The target is an RNA-binding protein from Methanomicrobiales.

Target sequence: MKLLGTVVKTCGSRLLIVRCDAARLPRLYGDVFSRRLRPIGKVVDIFGNVASPYAAVFCRGDHSQSAGEKLYTKGDGKWQKSRN

Starting nanobody, numbered sequentially rather than by an antibody scheme: QVQLQESGGGLVQPGGSLRLSCAASGFTFGNSFMYWVRQAPEKGLEWVSTIFSFVDFTYYKDSVKGRFTVSRDNAKNTLYLQMNSLKPEDAAQYYCAKNDGRYGPLLLGGISRGQGTQVTVSS

Here is the predicted structure of the unmutated complex.
């Protein structure tokens, strides 16, 4: 699991805006996980400038209280390899 | 096919205001993230603002927060950028844009945009 970033804003119950690092940009439509490594939704947009990128995450359930939370991705999808 | 047509640019004095419009067609407007981006001479494209169609979600680059307001009218398939307190640094060709849906991150992948509209700020 790689750190995606920190939720900076929620919109409605299911849309999260996450401040990202340009070195750790997610894949569009990649799965997103809570700090407890539970799947919560998917990346649906990536926007901003290289110096301050953001990801929009659409959640399966109500995450309206998620501001300040750290979120995670699998990165390039190779996390299940036995040796990394 | 995606078509975007910007208008409303012009010459304005510092501190003045302009309202840009973007007529959109060729895609489903209601489920789209839309953007305003700009390009000054000898500079790359710079993201300015984002809006999402279903909710009052808007987000802005730090240097325009409090001065610029993005909005949309879904019935008219039109995106707007209200620009107040304009500064010489805001002078640029302004484009409305849509993620192409085939590419990765916005400024690392492709976007669909129109021909742009010029904003000039001078005394």
């Amino acid at each position: 699991m790689k750190l995606l970033g920190t939720v900076v804003k929620t919109c409605g119950s299911r849309l999260l805006i996450v401040r990202c690092d340009a070195a750790r940009l997610p894949r569009l439509y990649g799965d997103v996980f809570s700090r407890r490594l539970r799947p919560i939704g998917k990346v649906v947009d990536i926007f901003g400038n290289v110096a301050s990128p953001y990801a929009a995450v659409f959640c399966r359930g109500d995450h309206s209280q998620s501001a300040g939370e750290k979120l995670y991705t699998k990165g390039d999808g190779k996390w299940q390899k036995s040796r990394n | 096919q995606v078509q975007l047509q910007e208008s409303g640019g012009g010459l304005v004095q510092p501190g003045g205001s302009l309202r840009l419009s973007c007529a959109a067609s060729g895609f489903t407007f209601g489920n789209s993230f839309m953007y305003w981006v700009r390009q000054a001479p000898e500079k790359g494209l710079e993201w300015v603002s984002t809006i999402f169609s279903f909710v009052d979600f808007t987000y802005y680059k730090d240097s325009v927060k409090g001065r610029f307001t993005v909005s949309r009218d879904n019935a008219k398939n039109t995106l707007y950028l209200q620009m107040n307190s304009l500064k010489p640094e805001d002078a640029a060709q302004y484009y409305c844009a849509k993620n192409d849906g085939r590419y990765g991150p916005l400024l690392l992948g492709g976007i669909s945009r129109g021909q742009g509209t010029q904003v000039t700020v001078s005394s």

All structures, and all verdicts on whether binding strengthens, weakens or holds, are computed rather than measured.

## Candidate 1: positions 33 and 59

The starting design, the first incumbent, receives p.Phe33Arg/p.Tyr59Thr. Phe33 in CDR1 rests against target Leu15, Val44, Asp45 and Ala56, while Tyr59 in CDR2 meets target Phe47 and Tyr54.

Predicted affinity falls, and the incumbent stays. No reliable complex is modelled, so the new contacts are unknown. Replacing two rings with polar side chains may suit this largely nonpolar surface poorly.

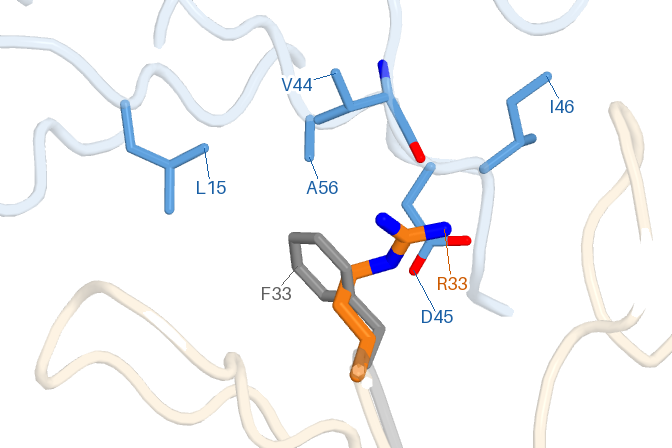
The p.Phe33Arg variant laid onto the earlier pose, with the old side chain gray, the new one orange, and target Leu15, Val44, Asp45 and Ala56 blue. The close-ups each come from a single predicted structure, whose polar contacts are dashed; some don't hold up in repeat predictions, and the text doesn't count them.

## Candidate 2: positions 33, 59 and 105

In p.Phe33Asn/p.Tyr59Ile/p.Pro105Met, the same rings are replaced along with CDR3 Pro105, which lies against target Ile46.

The combination is predicted to be tolerated, but is not carried forward. Asn33 hydrogen-bonds to target Asp45, Ile59 still meets target Phe47, and Met105 only grazes Ile46. Binder Phe52 and Phe54 gain contacts with target Ala56 and Leu15, respectively. These gains may offset the lost packing.

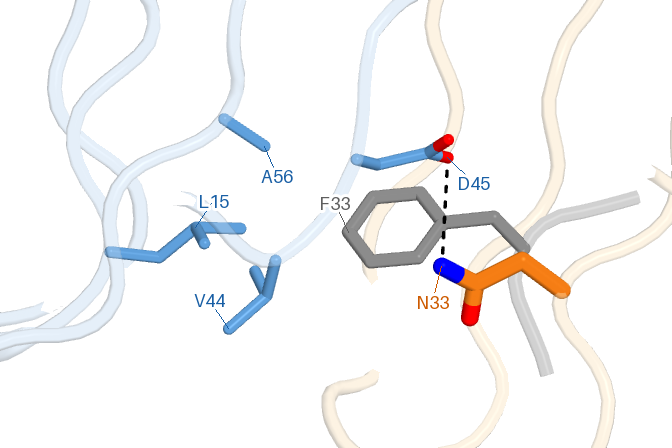
The p.Phe33Asn substitution beside target Leu15, Val44, Asp45 and Ala56.

## Candidate 3: positions 35, 57 and 103

This candidate carries p.Tyr35His/p.Phe57Tyr/p.Tyr103Lys. Tyr35 in CDR1 packs against and hydrogen-bonds to target Asp45. Phe57 in CDR2 covers target Lys9, Cys11, Ile17 and Phe47, and Tyr103 in CDR3 brushes target Leu28.

Predicted affinity rises, and all three substitutions enter the new incumbent. His35 keeps the Asp45 bond, Tyr57 retains Lys9 and Cys11, and Lys103 has no stable partner. Binder Asn99 gains a hydrogen bond to the target Ile46 backbone, while binder Tyr59 leaves target Tyr54. The added bond may help, but no single substitution can be credited.

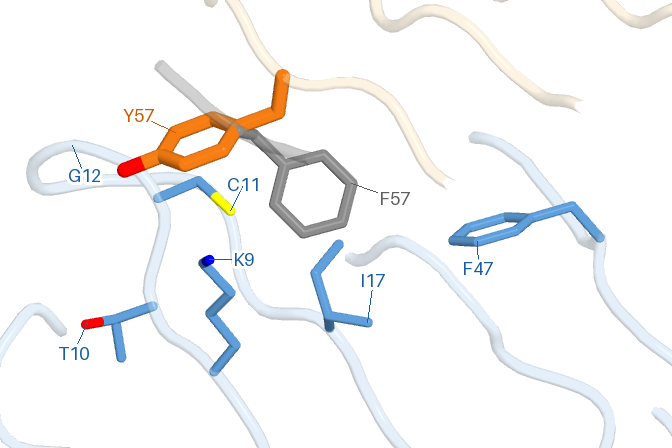
The p.Phe57Tyr substitution with target Lys9, Cys11, Ile17 and Phe47.

## Candidate 4: positions 35, 52 and 106

Next comes p.His35Asn/p.Phe52Leu/p.Leu106Trp. His35 bonds to target Asp45, CDR2 Phe52 sits on target Leu15, Ile17 and Phe47, and CDR3 Leu106 skims target Ile46.

The set is predicted to be damaging and is dropped. Asn35 loses the hydrogen bond, Leu52 reaches only target Cys11 and Leu15, and Trp106 makes little contact despite its bulk. The smaller residues at 35 and 52 probably fall short of their former partners.

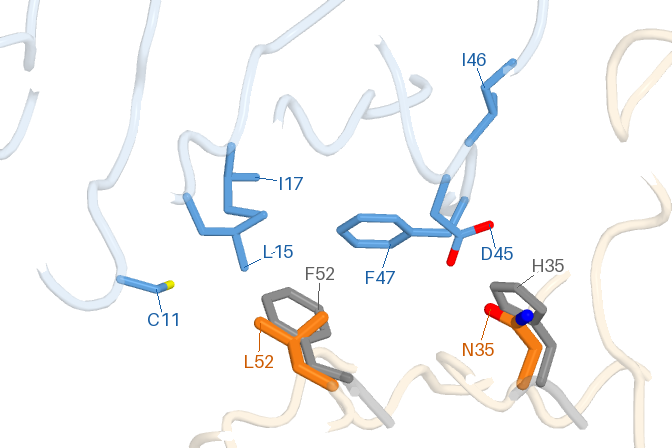
The p.Phe52Leu/p.His35Asn substitutions near target Cys11, Leu15, Ile17, Asp45 and Phe47.

## Candidate 5: positions 50 and 102

The pair p.Thr50Leu/p.Arg102Tyr alters CDR2 Thr50, which touches target Phe47, and CDR3 Arg102, which has no lasting contact.

Predicted affinity falls, leaving the incumbent in place. Leu50 still meets Phe47 and Tyr102 stays unengaged, but the binder shifts. Its Phe33 loses target Leu15 and Ala56, its Phe52 loses target Ile17, and its Lys65 approaches the like-charged target Lys9. The larger leucine may displace neighbouring contacts.

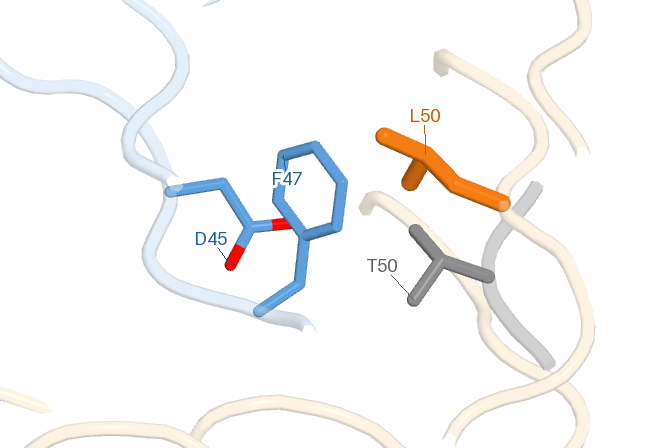
The p.Thr50Leu substitution beside target Asp45 and Phe47.

## Candidate 6: positions 33 and 59

With p.Phe33Lys/p.Tyr59Ile, the binder exchanges the ring lying on target Leu15, Val44, Asp45 and Ala56, and the ring on target Ile17 and Phe47.

Predicted affinity falls steeply, and neither change is kept. The pose is uncertain. Since Ile59 appears in the tolerated candidate 2, suspicion rests on Lys33, whose charge may be costly to bury even near Asp45.

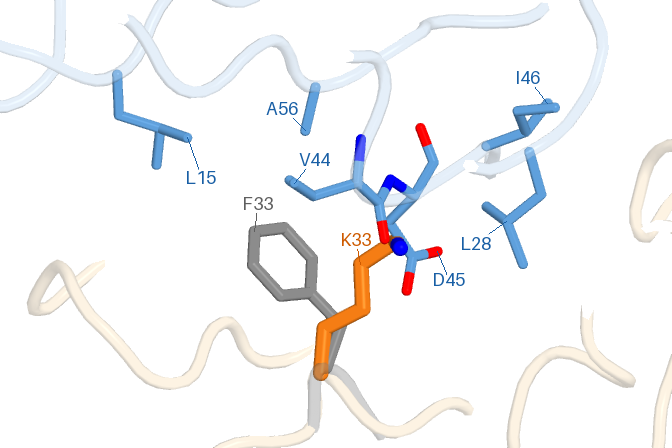
The p.Phe33Lys variant laid onto the earlier pose, with target Leu15, Val44, Asp45 and Ala56.

## Candidate 7: positions 99 and 101

Both substitutions in p.Asn99Met/p.Gly101Ala lie in CDR3. Asn99 touches target Leu28 and hydrogen-bonds to target Asp45 and the Ile46 backbone. Gly101 lightly contacts target Leu28 and Tyr29.

The pair is predicted to be damaging and is set aside. Both new residues pack against Leu28, but methionine's side chain cannot donate hydrogen bonds. Nonpolar contact apparently does not repay their loss.

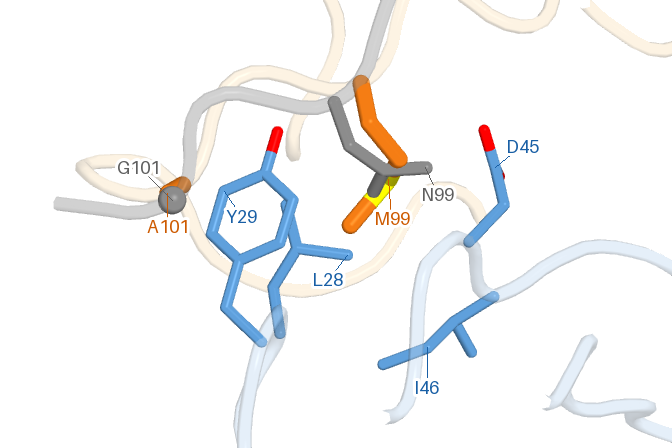
The p.Asn99Met/p.Gly101Ala substitutions with target Leu28, Tyr29, Asp45 and Ile46.

## Candidate 8: positions 99 and 101 again

In p.Asn99Gln/p.Gly101Glu, the amide bonded to target Asp45 and Ile46 is lengthened, and the glycine near target Leu28 and Tyr29 becomes acidic.

Predicted affinity falls, so the incumbent remains. Gln99 touches Leu28 but forms neither hydrogen bond, and Glu101 makes only glancing contact. An amide alone seems insufficient without suitable geometry, and added negative charge may also disfavor the approach to Asp45.

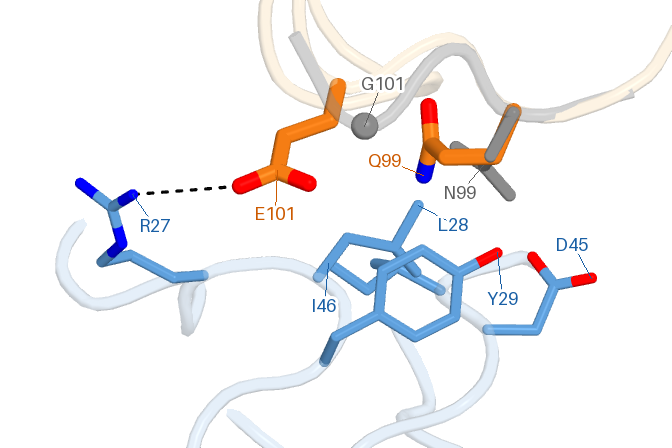
The p.Asn99Gln/p.Gly101Glu substitutions near target Leu28, Tyr29, Asp45 and Ile46.

## Candidate 9: positions 33, 52 and 108

Here the change is p.Phe33Lys/p.Phe52Tyr/p.Leu108Met. Phe33 covers the patch around target Val44, Phe52 meets target Leu15, Ile17 and Phe47, and CDR3 Leu108 just reaches target Leu25.

The trio is predicted to be severely damaging and is discarded. No dependable pose emerges. Lys33 again accompanies a large loss, although a hydroxyl at the nonpolar site of residue 52 could contribute.

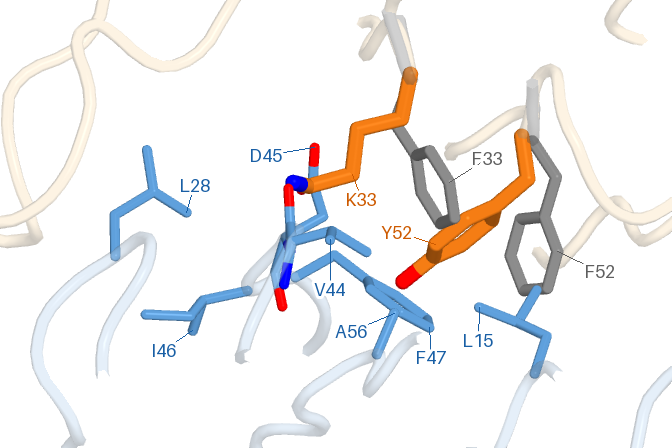
The p.Phe52Tyr/p.Phe33Lys substitutions laid onto the earlier pose, with target Leu15, Val44, Asp45 and Phe47.

## Candidate 10: positions 55 and 99

The candidate p.Val55Gln/p.Asn99Ala replaces a CDR2 valine at the fringe of target Cys11 and Leu15, and the asparagine bonded to target Asp45 and Ile46.

The incumbent holds, as predicted affinity falls. Gln55 finds no steady partner, and Ala99 scarcely reaches target Leu28 and Asp45. Loss of the hydrogen bonds at 99 is again the likeliest cause.

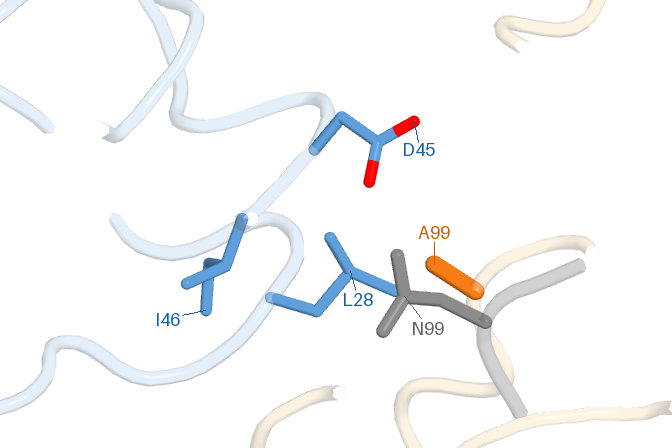
The p.Asn99Ala substitution beside target Leu28, Asp45 and Ile46.

## Candidate 11: positions 35, 57 and 107

Two starting residues return in p.His35Tyr/p.Tyr57Phe/p.Leu107Gly. His35 bonds to target Asp45, Tyr57 meets target Lys9 and Cys11, and CDR3 Leu107 rests on target Gly48, Val50 and Pro53.

This combination is predicted to be damaging and is not adopted. Tyr35 bonds to and packs against Asp45, and Phe57 covers target Cys11, Leu15, Ile17 and Phe47, but Gly107 loses contact. The pose shifts, with binder Phe33 and Phe52 leaving Leu15. Glycine may remove an anchor and loosen the loop, though its effect is not isolated.

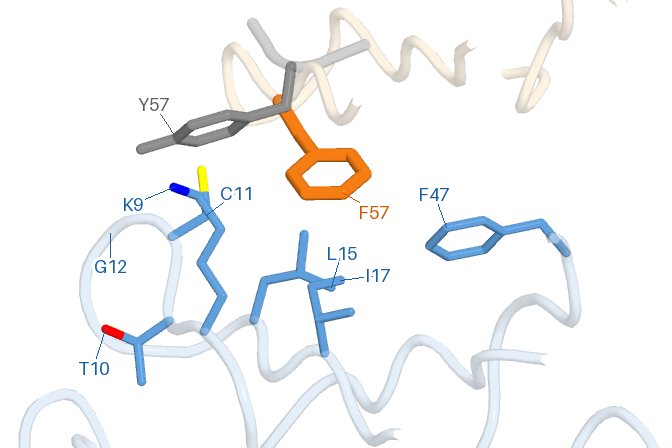
The p.Tyr57Phe substitution with target Lys9, Cys11, Leu15, Ile17 and Phe47.

## Candidate 12: positions 102 and 105

In p.Arg102Leu/p.Pro105Gln, the arginine has no persistent partner, while the proline lies against target Leu25 and Ile46.

Predicted affinity is essentially unchanged, and the incumbent is retained. Leu102 brushes target Arg27 and Leu28, Gln105 grazes target Pro26, and binder Tyr59 regains target Tyr54. The proline's packing appears dispensable in this setting.

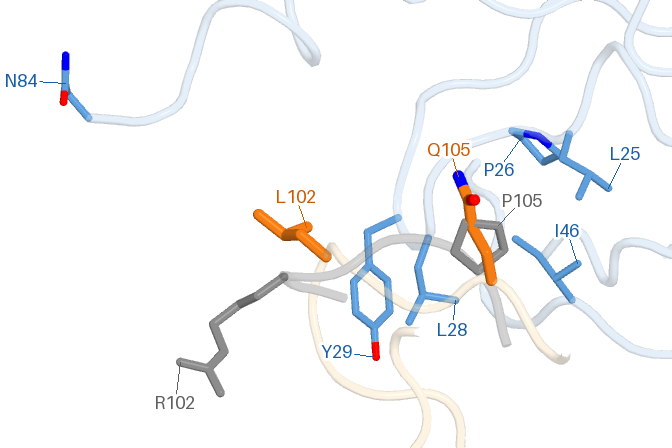
The p.Pro105Gln/p.Arg102Leu substitutions near target Leu25, Pro26, Leu28 and Ile46.

## Candidate 13: positions 59 and 106

The pair p.Tyr59Arg/p.Leu106Tyr changes the ring on target Ile17 and Phe47, and a leucine in faint contact with target Ile46.

It is predicted to be damaging and goes no further. Without a trustworthy pose, contacts cannot explain the result. A charged group at 59 may be a poor match for those hydrophobic partners.

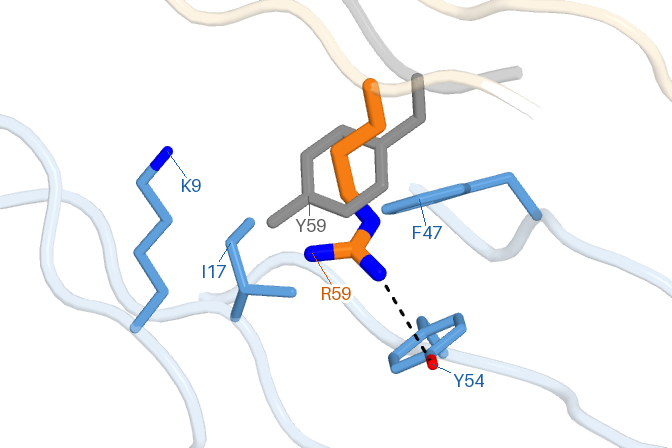
The p.Tyr59Arg substitution with target Lys9, Ile17, Phe47 and Tyr54.

## Candidate 14: positions 33, 55 and 107

This candidate combines p.Phe33Lys/p.Val55Ser/p.Leu107Tyr. Phe33 occupies the patch around target Val44, Val55 skims target Cys11 and Leu15, and Leu107 meets target Gly48, Val50 and Pro53.

Predicted affinity falls sharply, and the incumbent stands. The binder cannot be placed with confidence. Lys33 now accompanies a large loss with three different sets of companions, which implicates it without isolating it.

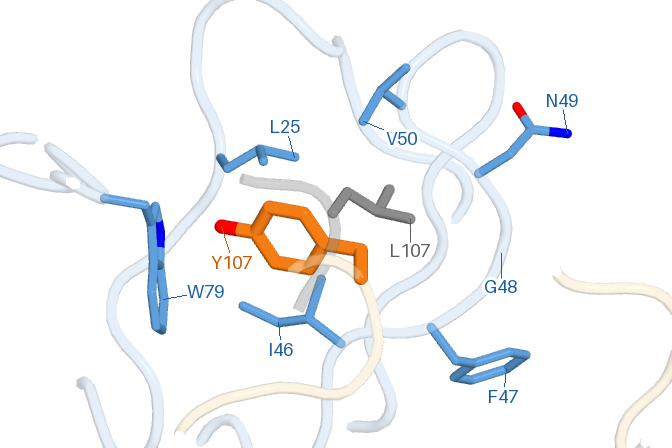
The p.Leu107Tyr substitution near target Phe47, Gly48, Asn49 and Val50.

## Candidate 15: positions 35 and 99

Both residues changed by p.His35Tyr/p.Asn99Arg hydrogen-bond to target Asp45. Asn99 also bonds to the target Ile46 backbone and touches target Leu28.

The pair is predicted to be strongly advantageous, and this candidate becomes the incumbent. Arg99 forms a salt bridge with Asp45 and keeps the backbone bond, while Tyr35 both bonds to and packs against Asp45. As the pose shifts, binder Trp47 gains a backbone hydrogen bond with target Asn49, and binder Tyr57 bonds to the target Gly12 backbone. Binder Phe52 takes over target Ala56 from Phe33, which also leaves target Leu15.

Charge pairing probably drives the gain, since Tyr35 also occurs in the unfavorable candidate 11, but the two substitutions may cooperate.

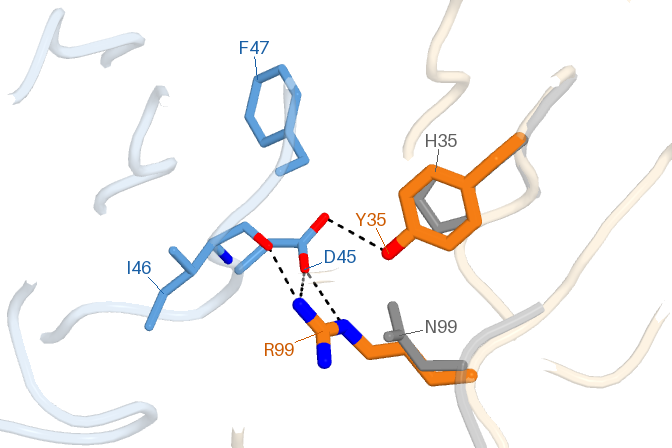
The p.Asn99Arg/p.His35Tyr substitutions with target Asp45, Ile46 and Phe47, the old binder laid onto the new pose.

## Candidate 16: positions 54 and 105

In p.Phe54Ile/p.Pro105Ile, CDR2 Phe54 has no stable target contact, and Pro105 rests on target Leu25 and Ile46.

Predicted affinity falls greatly, and both substitutions are rejected. Ile54 remains unengaged and Ile105 keeps the proline's partners, so their own contacts offer no explanation. However, binder Arg99 loses its Ile46 bond and binder Lys103 leaves target Leu28 and Tyr29, while binder Arg102 picks up Tyr29. A β-branched residue at 105 may reshape CDR3, although methionine and glutamine there appear in tolerated candidates on earlier backgrounds.

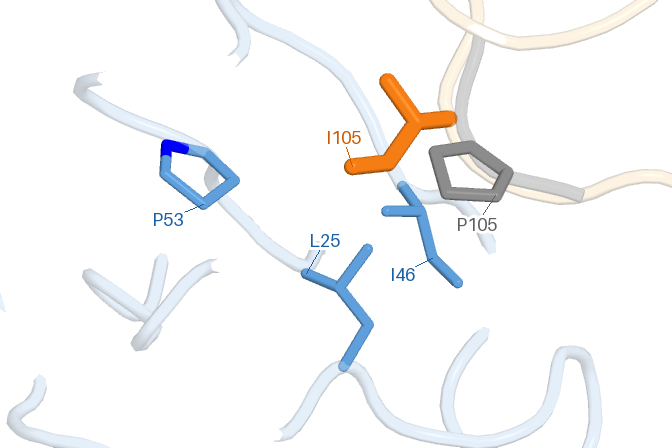
The p.Pro105Ile substitution beside target Leu25, Ile46 and Pro53.

## The resulting design

Candidate 15 is the best overall, with a confidently modelled interface and predicted affinity far above that of the start. Because Tyr35 is restored, its net change is p.Phe57Tyr/p.Asn99Arg/p.Tyr103Lys.

Final sequence: QVQLQESGGGLVQPGGSLRLSCAASGFTFGNSFMYWVRQAPEKGLEWVSTIFSFVDYTYYKDSVKGRFTVSRDNAKNTLYLQMNSLKPEDAAQYYCAKRDGRKGPLLLGGISRGQGTQVTVSS

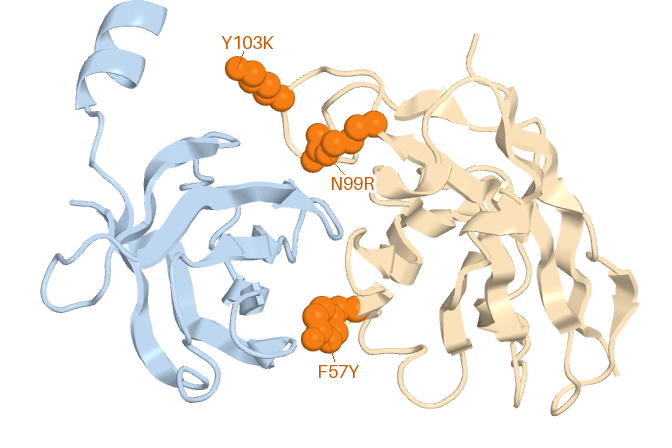
The final complex, with the target pale blue, the binder pale orange, and side chains that differ from the start as orange spheres.

The predictions favor a binder that satisfies target Asp45 and the adjoining Ile46 backbone, best achieved here by arginine at 99 together with tyrosine at 35. Beside this polar centre they favor aromatic cover: binder Phe33 on target Val44, and binder Phe52 and Tyr59 across the strand surface of target Leu15, Ile17 and Phe47. The binder's framework Trp47 and compact Thr50 also meet Phe47, while its Tyr57 bonds to the target Gly12 backbone. In CDR3, Lys103 lies on target Leu28 and Tyr29, Pro105 meets target Leu25, and Leu106 pairs backbone to backbone with target Ile46.

The predictions disfavor long cationic side chains at 33 and substitutions that forfeit the hydrogen bonds at 35 or 99. More tentatively, they disfavor leucine at 50, arginine at 59, isoleucine at 105 and glycine at 107, each seen only alongside other changes. Positive charge appears useful where it can pair with target Asp45, and costly over the neighbouring hydrophobic surface.